Researcher: The target is a C1q domain-containing protein from Mytilus.

Target sequence: MDDKLEVKIDQMKEKQTLTKSRLSHVESEVIRNSKRVAITAHPSSEGTISNTRMKFDDVKYSVGITNLSSYKTTGKFTVEHEGLYLISASVMSLTNNALYYIRLNGNDISLTHIGQHKEQHAHTGAVTLTRKLNRNDQVWLYAAGSWYLFHDVYSNLSIIKIK

Starting nanobody, numbered sequentially along the chain: QVQLVESGGGLVQAGDSLRLSCAASGRTFNLLVMGWFRQAPGKERERVASITASGSYTDYADSVKGRFTISRDNAKRTLYLQMNTLKPEDTAVYYCAASDKRLRDYWGQGTQVTVSS

Folding the sequences together gives this model.
């Protein structure tokens, strides 16, 4: 067999292996990016809440969440598809110095002070952050202290997988 | 439109009590919260007390907590502020204010409260 032909065959095999590896990577990226995850929800009831996990159980839109009932019952968003997420919340209260956390697996990843009421009866405290989340991560909002929560369109939670 | 009219202001001595009233009239449907604000000369307006439209929750400025009580009478469409143990620093124009469910604000024209030493 010609030695030059053997070298070309080996070079072609090497290129084919590299091409297959790149194709597998691209296919994985396409699958990951095709998973749509989104939820937009409100609290279903208003009133005084005290040192508790907040439940945004009035779900207005959801996709890509297989156990929505558990989310509504626990107030915890459980990540089923890893990726980059946007988490956005806005919460309205009548109470001076009301505040809430966003927690990831029990750790505080944001704190939002809703405010003091000098010129208005109520204020809205809002926060948006992006976070890489892994499968089985849990995200929730937590109300620290005792304060009045306005429900429905006055308080919102949206979580969306960007990619 | 919503109209708010305050009454009950006046001149009192330190330690006295006074009750302010606010009559709400017009299209008062869809109110979310009501309350009292005050403004002393040369100072910014500040919230004194607020109450939810249902009456289920009240909140007070720290400076008046324990001395002032906000209440409402739904049948009379009237908001009250009971002011006990008045101090000279409570001297201000007191405004009745409300916000509707679209967060539009309505203000009364104010009533003067003057507390002499």
């Amino acid at each position: 067999m010609d030695d030059k032909l053997e070298v070309k065959i080996d070079q072609m095999k090497e290129k084919q292996t590299l091409t297959k590896s790149r194709l597998s990577h691209v296919e994985s990226e396409v699958i990951r990016n095709s998973k749509r995850v989104a939820i937009t929800a409100h609290p279903s009831s208003e009133g005084t809440i005290s040192n508790t996990r907040m439940k945004f159980d009035d779900v207005k839109y959801s996709v890509g969440i297989t156990n929505l009932s558990s989310y509504k019952t626990t107030g915890k968003f459980t990540v089923e598809h890893e990726g980059l997420y946007l988490i956005s919340a806005s919460v309205m209260s009548l109470t001076n110095n009301a505040l809430y956390y966003i927690r990831l697996n029990g750790n505080d990843i944001s704190l939002t002070h809703i405010g003091q009421h000098k010129e208005q009866h109520a204020h809205t405290g809002a926060v948006t952050l992006t976070r890489k989340l892994n499968r089985n991560d849990q995200v929730w909002l937590y109300a620290a202290g005792s304060w009045y929560l306005f429900h429905d369109v006055y308080s919102n939670l949206s979580i969306i997988k960007i990619k | 439109q919503v109209q708010l009219v305050e009454s009950g202001g006046g001149l009192v001595q330190a330690g006295d009590s006074l009750r302010l009233s606010c009559a709400a009239s017009g299209r008062t449907f869809n109110l979310l919260v009501m309350g009292w604000f005050r403004q002393a000369p040369g100072k910014e307006r500040e919230r004194v007390a607020s109450i939810t439209a249902s009456g289920s929750y009240t909140d007070y400025a720290d400076s008046v907590k324990g001395r002032f009580t906000i209440s409402r009478d739904n049948a009379k469409r009237t908001l009250y502020l009971q002011m006990n143990t008045l101090k000279p620093e409570d001297t201000a124009v007191y405004y009745c204010a409300a916000s509707d469910k679209r967060l539009r604000d309505y203000w009364g024209q104010g009533t003067q409260v003057t507390v002499s030493s």

Modeller: All the structures and binding effects here come from computation, not measurement.

Researcher: What is the expected outcome of isoleucine in place of the binder's Leu32?

Modeller: Probably diminished binding. Leu32, in CDR1, rests against the target's Phe150 and Tyr154, whereas isoleucine only grazes them and nearby Met92. The binder's Val33 and Ser50 also lose touch with target Leu94. Both side chains are hydrophobic, so shape seems to matter: isoleucine branches closer to the backbone. The template stays the starting design.

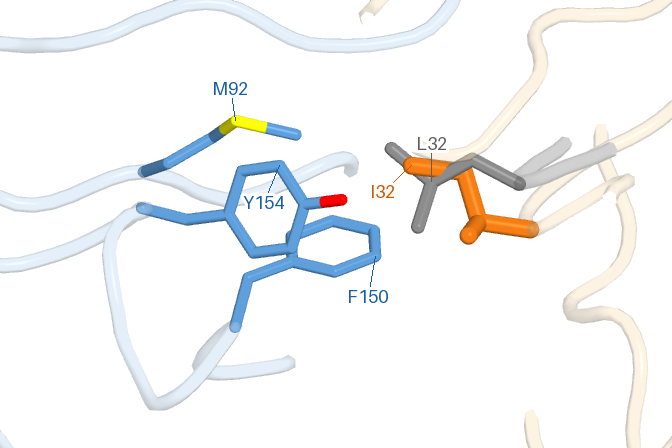
Isoleucine in place of Leu32 near target Met92, Phe150 and Tyr154, with the old side chain gray, the new one orange and target residues blue. The close-ups each come from a single predicted structure, whose polar contacts are dashed; some don't hold up in repeat predictions, and the text doesn't count them.

Researcher: If the binder had tyrosine in place of Gly35, what would you anticipate?

Modeller: A decline. Gly35, in CDR1, just brushes target His121. Tyrosine reaches His121 and Leu94 and hydrogen-bonds to the target backbone at Ala122. But the binder's Val33 leaves His121, its Phe37 leaves Gln120, and its Arg47 loses a hydrogen bond to the Leu94 backbone. The ring appears to gain contacts at its neighbours' expense, and glycine stays.

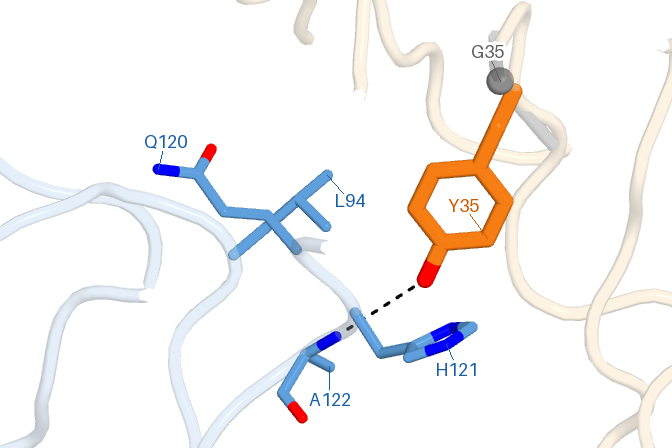
Tyrosine in place of Gly35, with target Leu94, Gln120, His121 and Ala122.

Researcher: What do alanine in place of Val33, arginine in place of Gly35 and glycine in place of Asp59 do to the complex?

Modeller: They are predicted to weaken it greatly, leaving no reliable binding arrangement. In the template, Val33 lies against target Leu94 and His121, and Asp59, in CDR2, hydrogen-bonds to the backbone of target Asn96. The candidate trims both side chains and puts a long, charged one beside His121. Any of these could be responsible, and none is kept.

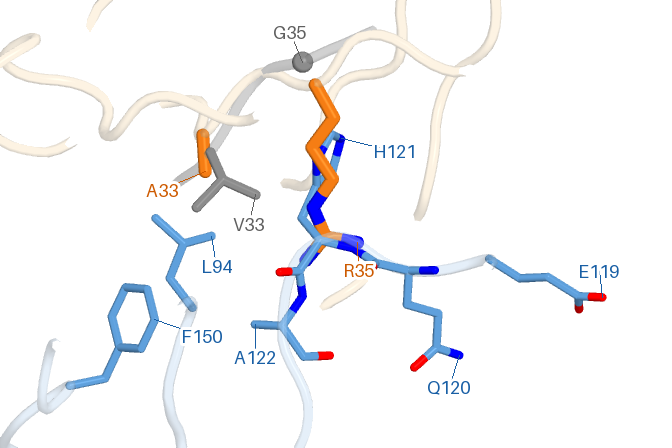
Alanine in place of Val33 and arginine in place of Gly35, laid onto the template's pose near target Leu94, His121 and Phe150.

Researcher: What is expected from tryptophan in place of Ser56, asparagine in place of Lys101 and arginine in place of Leu103?

Modeller: Probably much diminished binding, with the binder's position uncertain. Ser56 only skims target Tyr148. In CDR3, Lys101 hydrogen-bonds through its backbone to target Tyr154, and Leu103 sits against Met92 and Tyr154. A charged arginine may suit that hydrophobic patch poorly, but the mutations can't be judged separately. The template is unchanged.

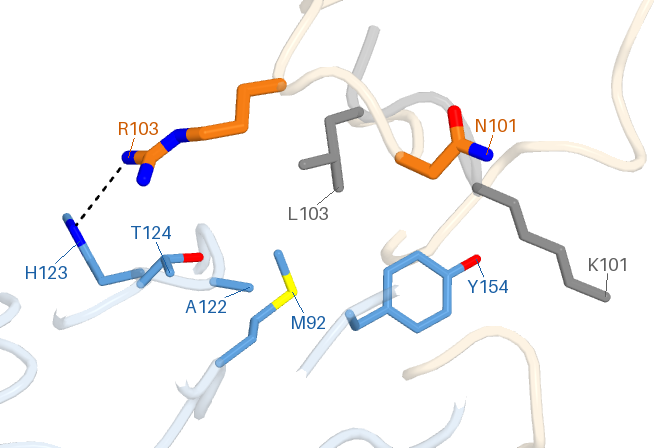
Arginine in place of Leu103 and asparagine in place of Lys101, near target Met92, His123 and Tyr154.

Researcher: What would you anticipate with proline in place of Ser50, phenylalanine in place of Thr52 and isoleucine in place of Ala98?

Modeller: A steep decline, with no dependable model of the complex. In CDR2, Ser50 touches target Leu94 and hydrogen-bonds to His121, while Thr52 meets Tyr148. Ala98, in CDR3, is at the edge of His121. Proline removes the serine hydroxyl and constrains the backbone, and the others add bulk. The cause is unresolved, and all are dropped.

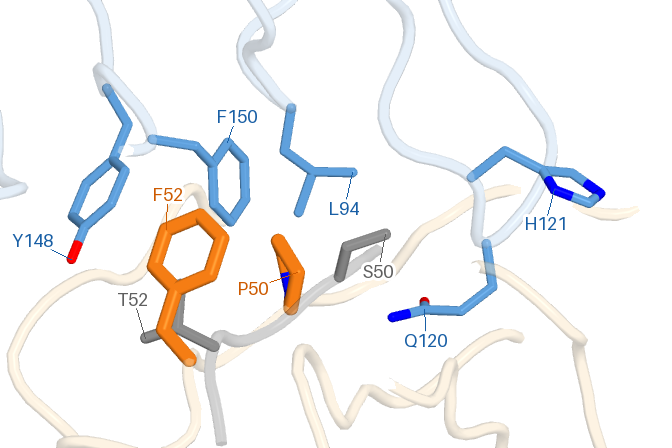
Phenylalanine in place of Thr52 and proline in place of Ser50, near target Leu94, His121, Tyr148 and Phe150.

Researcher: What does alanine in place of Val33 do on its own?

Modeller: It weakens the predicted complex severely, and no clear binding mode remains. Valine's methyl groups span target Leu94 and His121, and alanine is presumably too short to fill that space. This mutation alone could account for the earlier result in combination, though that doesn't clear its companions. Valine stays.

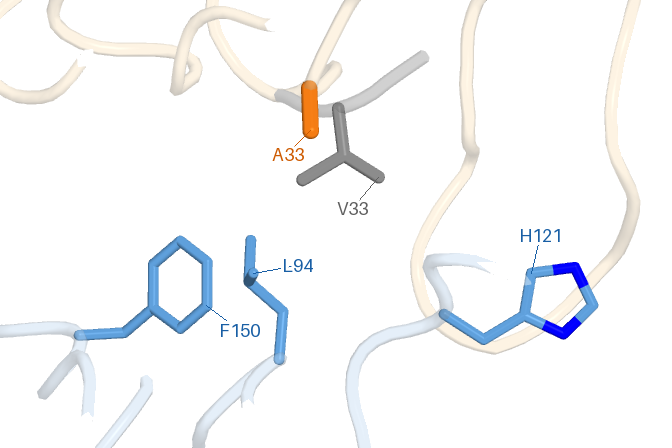
Alanine in place of Val33, with target Leu94, His121 and Phe150.

Researcher: What outcome is expected for threonine in place of Leu32?

Modeller: Probably far weaker binding, without a trustworthy placement on the target. Threonine branches early, like isoleucine, but is also shorter and polar. Together, the two candidates suggest that the target's Phe150 and Tyr154 rings need leucine's reach and nonpolar tip. The template keeps leucine.

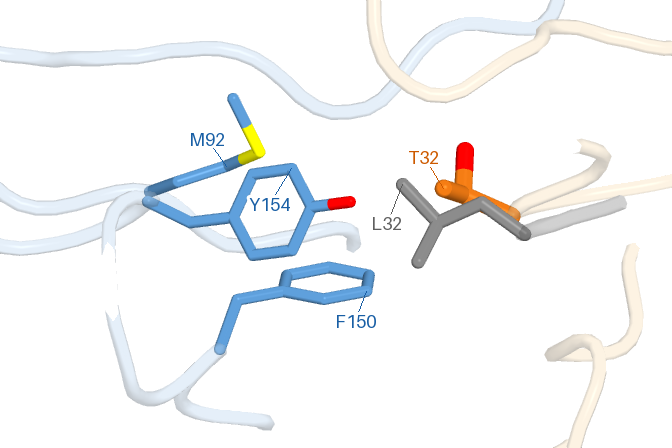
Threonine in place of Leu32, with target Met92, Phe150 and Tyr154.

Researcher: And if you tried isoleucine in place of Gly35?

Modeller: I would anticipate a large decline, and the model can't settle on a complex. As with tyrosine, a side chain here may crowd the target loop carrying His121. Size alone can't explain it, since the larger tyrosine does less harm. Glycine is retained.

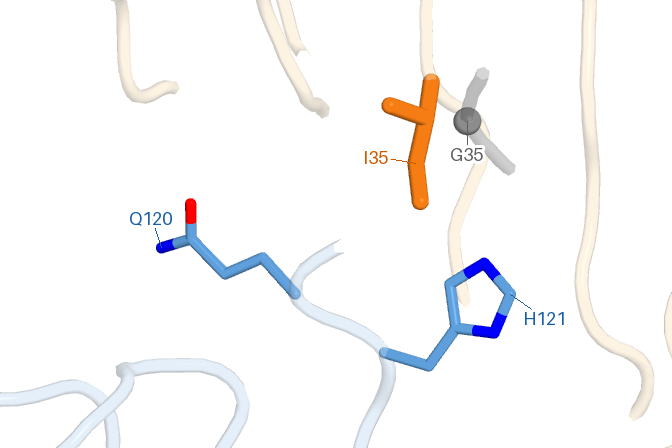
Isoleucine in place of Gly35, beside target Gln120 and His121.

Researcher: What do aspartate in place of Phe29, isoleucine in place of Thr52 and alanine in place of Ser99 do to the complex?

Modeller: They are predicted to strengthen it. Where Thr52 meets only target Tyr148, isoleucine also reaches Leu94 and Phe150, a hydrophobic cluster that should suit it. Position 29 has no lasting target contact either way, and position 99 still grazes His121. The binder's Arg47 gains a hydrogen bond to the His121 backbone, while its Ala97 loses one to His121, and its Val33 and Ser50 slip off Leu94. Isoleucine is a plausible contributor, but isn't tested alone. All three mutations enter the template.

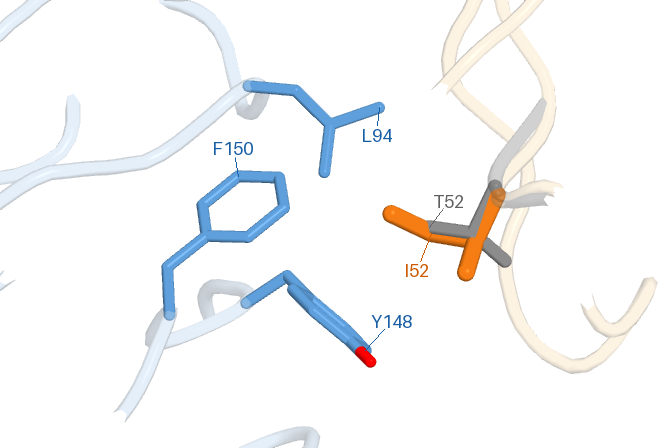
Isoleucine in place of Thr52, with target Leu94, Tyr148 and Phe150.

Researcher: What is the expected outcome of tryptophan in place of that Ile52?

Modeller: Probably much diminished binding, with no convincing fit. Isoleucine already nestles among target Leu94, Tyr148 and Phe150. Tryptophan is also hydrophobic, but its rigid double ring is likely too large for that space. Isoleucine stays.

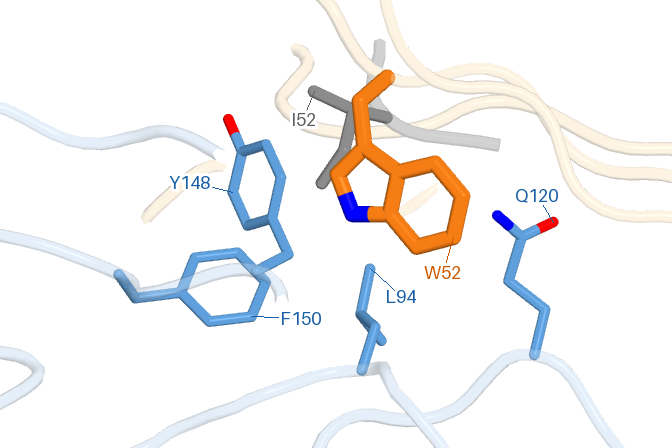
Tryptophan in place of Ile52, with target Leu94, Gln120, Tyr148 and Phe150.

Researcher: What would you anticipate from aspartate in place of Ala99?

Modeller: An improvement. Like alanine, aspartate only brushes target His121, but the binder's Ala97 regains its backbone hydrogen bond to that histidine, and its Leu103 settles against target Met92. The benefit may be indirect, through how CDR3 sits. Asp99 joins the template.

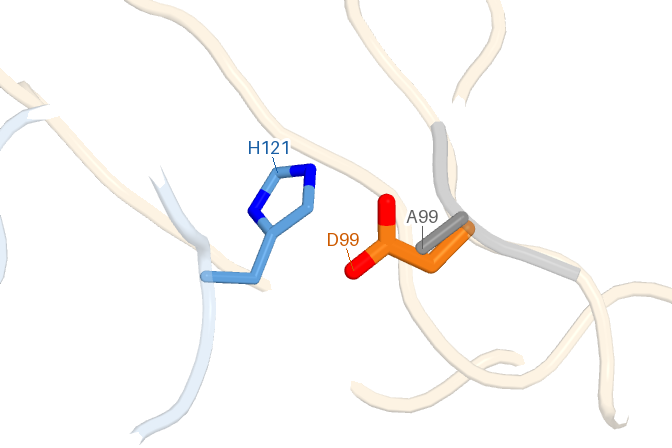
Aspartate in place of Ala99, beside target His121.

Researcher: How is the complex affected by threonine in place of Ile52, glycine in place of Ser56 and glycine in place of Arg102?

Modeller: It is predicted to be much weaker, with no well-defined arrangement. Threonine gives up the side chain that reaches target Leu94, Tyr148 and Phe150. Ser56 and Arg102 have no persistent target contacts, but glycines could loosen CDR2 and CDR3. The starting design tolerates Thr52, so that reversal may not be the whole explanation. None is carried forward.

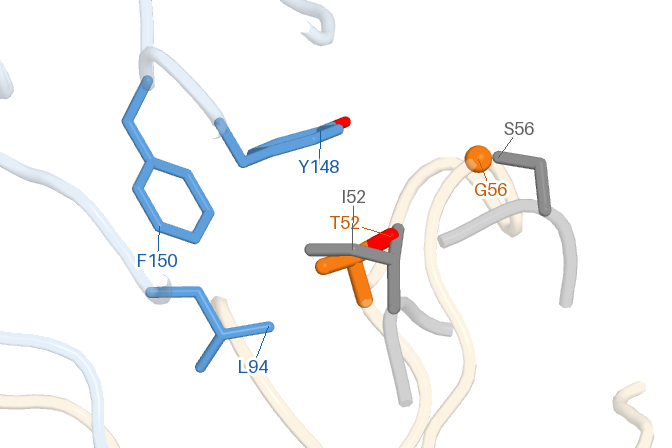
Threonine in place of Ile52 and glycine in place of Ser56, near target Leu94, Tyr148 and Phe150.

Researcher: What is expected of alanine in place of Thr58?

Modeller: Probably improved binding. Neither residue at this CDR2 position makes a sustained contact with the target. Elsewhere, the binder's Asp99 comes to rest against target His121, while its Leu103 leaves Met92. Those shifts don't clearly explain the gain. Ala58 goes into the template.

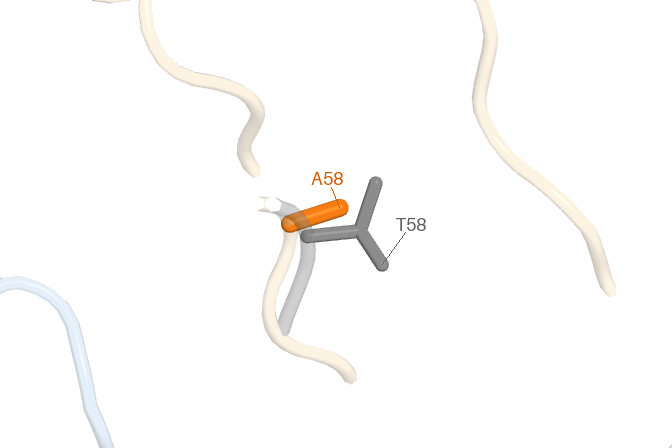
Alanine in place of Thr58, with no target residue close enough to draw.

Researcher: Suppose you tried phenylalanine in place of Leu32, arginine in place of Tyr57 and valine in place of Leu103?

Modeller: I would expect a sharp decline, and the binder's placement becomes unreliable. Both leucines lean on target Tyr154, with Leu32 also on Phe150. Tyr57, in CDR2, lies against target Leu94 and Tyr148 and hydrogen-bonds to Thr95. All these contacts are put at risk together, so no single mutation takes the blame. The template stands.

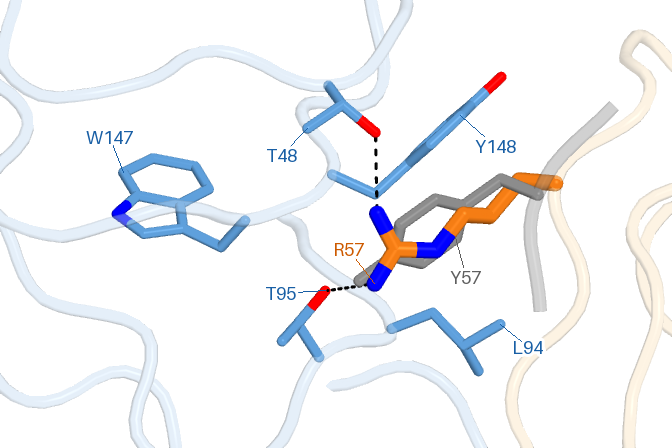
Arginine in place of Tyr57, near target Leu94, Thr95, Trp147 and Tyr148.

Researcher: What do threonine in place of Met34, methionine in place of Ser50 and histidine in place of Ala97 do to the complex?

Modeller: They weaken it greatly in the prediction, which yields no credible binding geometry. All three positions border target His121: Met34 grazes it, Ser50 touches it and hydrogen-bonds to it, and Ala97 bonds to it through the backbone. Larger side chains at 50 and 97 might crowd the histidine, though this candidate can't show that. It is set aside.

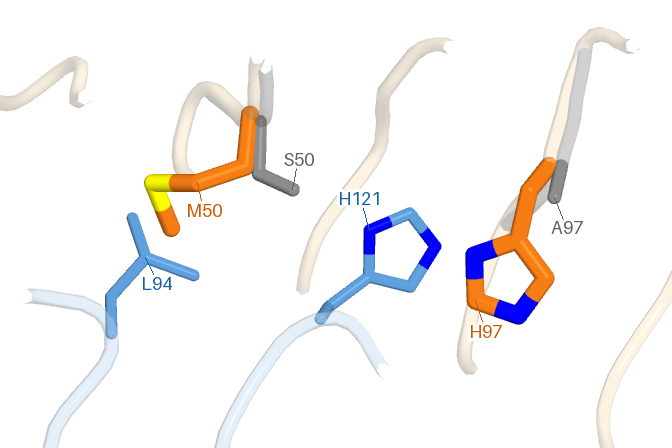
Methionine in place of Ser50 and histidine in place of Ala97, laid onto the template's pose near target Leu94 and His121.

Researcher: What is the expected outcome of glutamate in place of Tyr57?

Modeller: Probably a large loss of binding, with the arrangement left in doubt. Tyrosine offers both a ring for target Leu94 and Tyr148 and a hydrogen bond to Thr95. Glutamate can accept hydrogen bonds, but lacks the ring and would bring a charge to a largely nonpolar surface. Tyrosine stays.

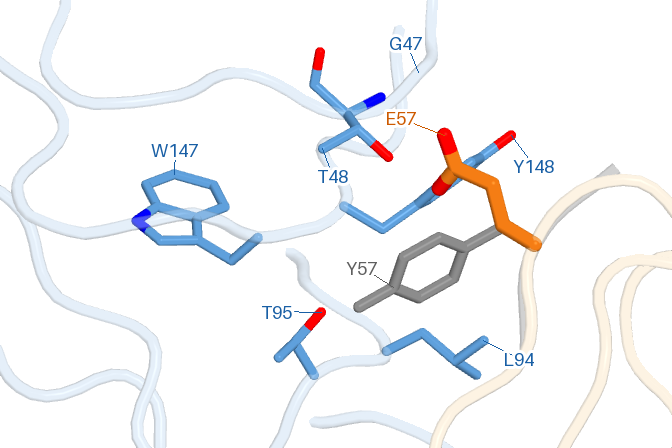
Glutamate in place of Tyr57, laid onto the template's pose near target Leu94, Thr95, Trp147 and Tyr148.

Researcher: What would you anticipate with tyrosine in place of Leu32, valine in place of Ser50 and aspartate in place of Tyr57?

Modeller: A major decline, again without a dependable structure. Aspartate resembles the glutamate just discussed, valine lacks the hydroxyl that bonds to target His121, and tyrosine changes the shape facing target Phe150 and Tyr154. Each could contribute, and none is adopted.

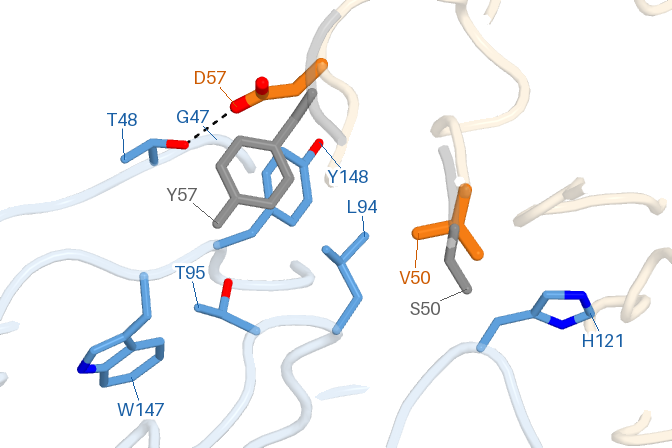
Aspartate in place of Tyr57 and valine in place of Ser50, near target Leu94, Thr95, His121 and Tyr148.

Researcher: What does methionine in place of Ser50 do by itself?

Modeller: It greatly weakens the predicted complex. Methionine still touches target Leu94 and His121, but serine's hydrogen bond to His121 is gone. The binder's Val33 moves from His121 to Phe150, and its Arg47 loses its hydrogen bond to Asn96 and its packing against Lys118. A new bond from binder Asp99 to His121, and Leu103's return to Met92, evidently don't compensate. This spot seems to need a small, polar side chain, so serine stays.

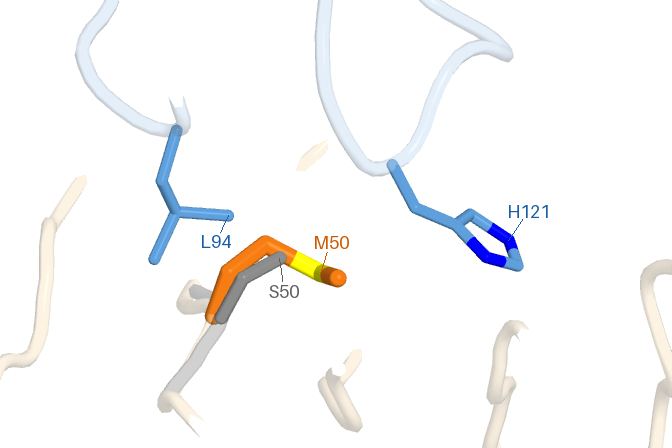
Methionine in place of Ser50, with target Leu94 and His121.

Researcher: Which design comes out best overall?

Modeller: The template with Asp29, Ile52, Ala58 and Asp99. It is predicted to bind far better than the starting design, and its interface is modelled with confidence.

Its sequence is: QVQLVESGGGLVQAGDSLRLSCAASGRTDNLLVMGWFRQAPGKERERVASIIASGSYADYADSVKGRFTISRDNAKRTLYLQMNTLKPEDTAVYYCAADDKRLRDYWGQGTQVTVSS

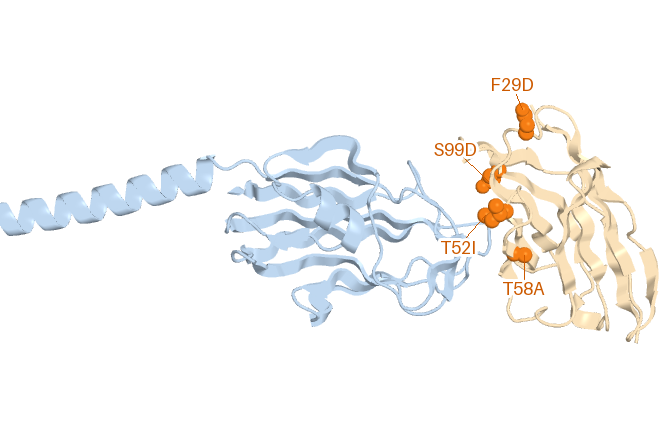
The final complex, with the target pale blue, the binder pale orange and the side chains that differ from the start as orange spheres.

Researcher: So what does this target want from a binder?

Modeller: The predictions favor closely fitted hydrophobic side chains on the target's Leu94, Tyr148, Phe150 and Tyr154. On the binder, that means leucine at 32, isoleucine at 52 and tyrosine at 57, which also bonds to target Thr95. Leu103 adds contact with Tyr154.

Around target His121, they favor compact residues: valine at 33, glycine at 35, serine at 50 for its hydrogen bond, and aspartate over alanine at 99. Alanine at 58 also helps, for unclear reasons. The framework's Phe37 and Arg47 hold the target loop around Lys118 and His121, with Arg47 and Asp59 also bonding to Asn96, though none of these binder positions is tested alone.

The predictions argue against early branching at 32, trimming Val33, adding bulk at 35 or 50, a ring as large as tryptophan at 52, and an acidic residue at 57. A new contact seems worth little here if it displaces those around it.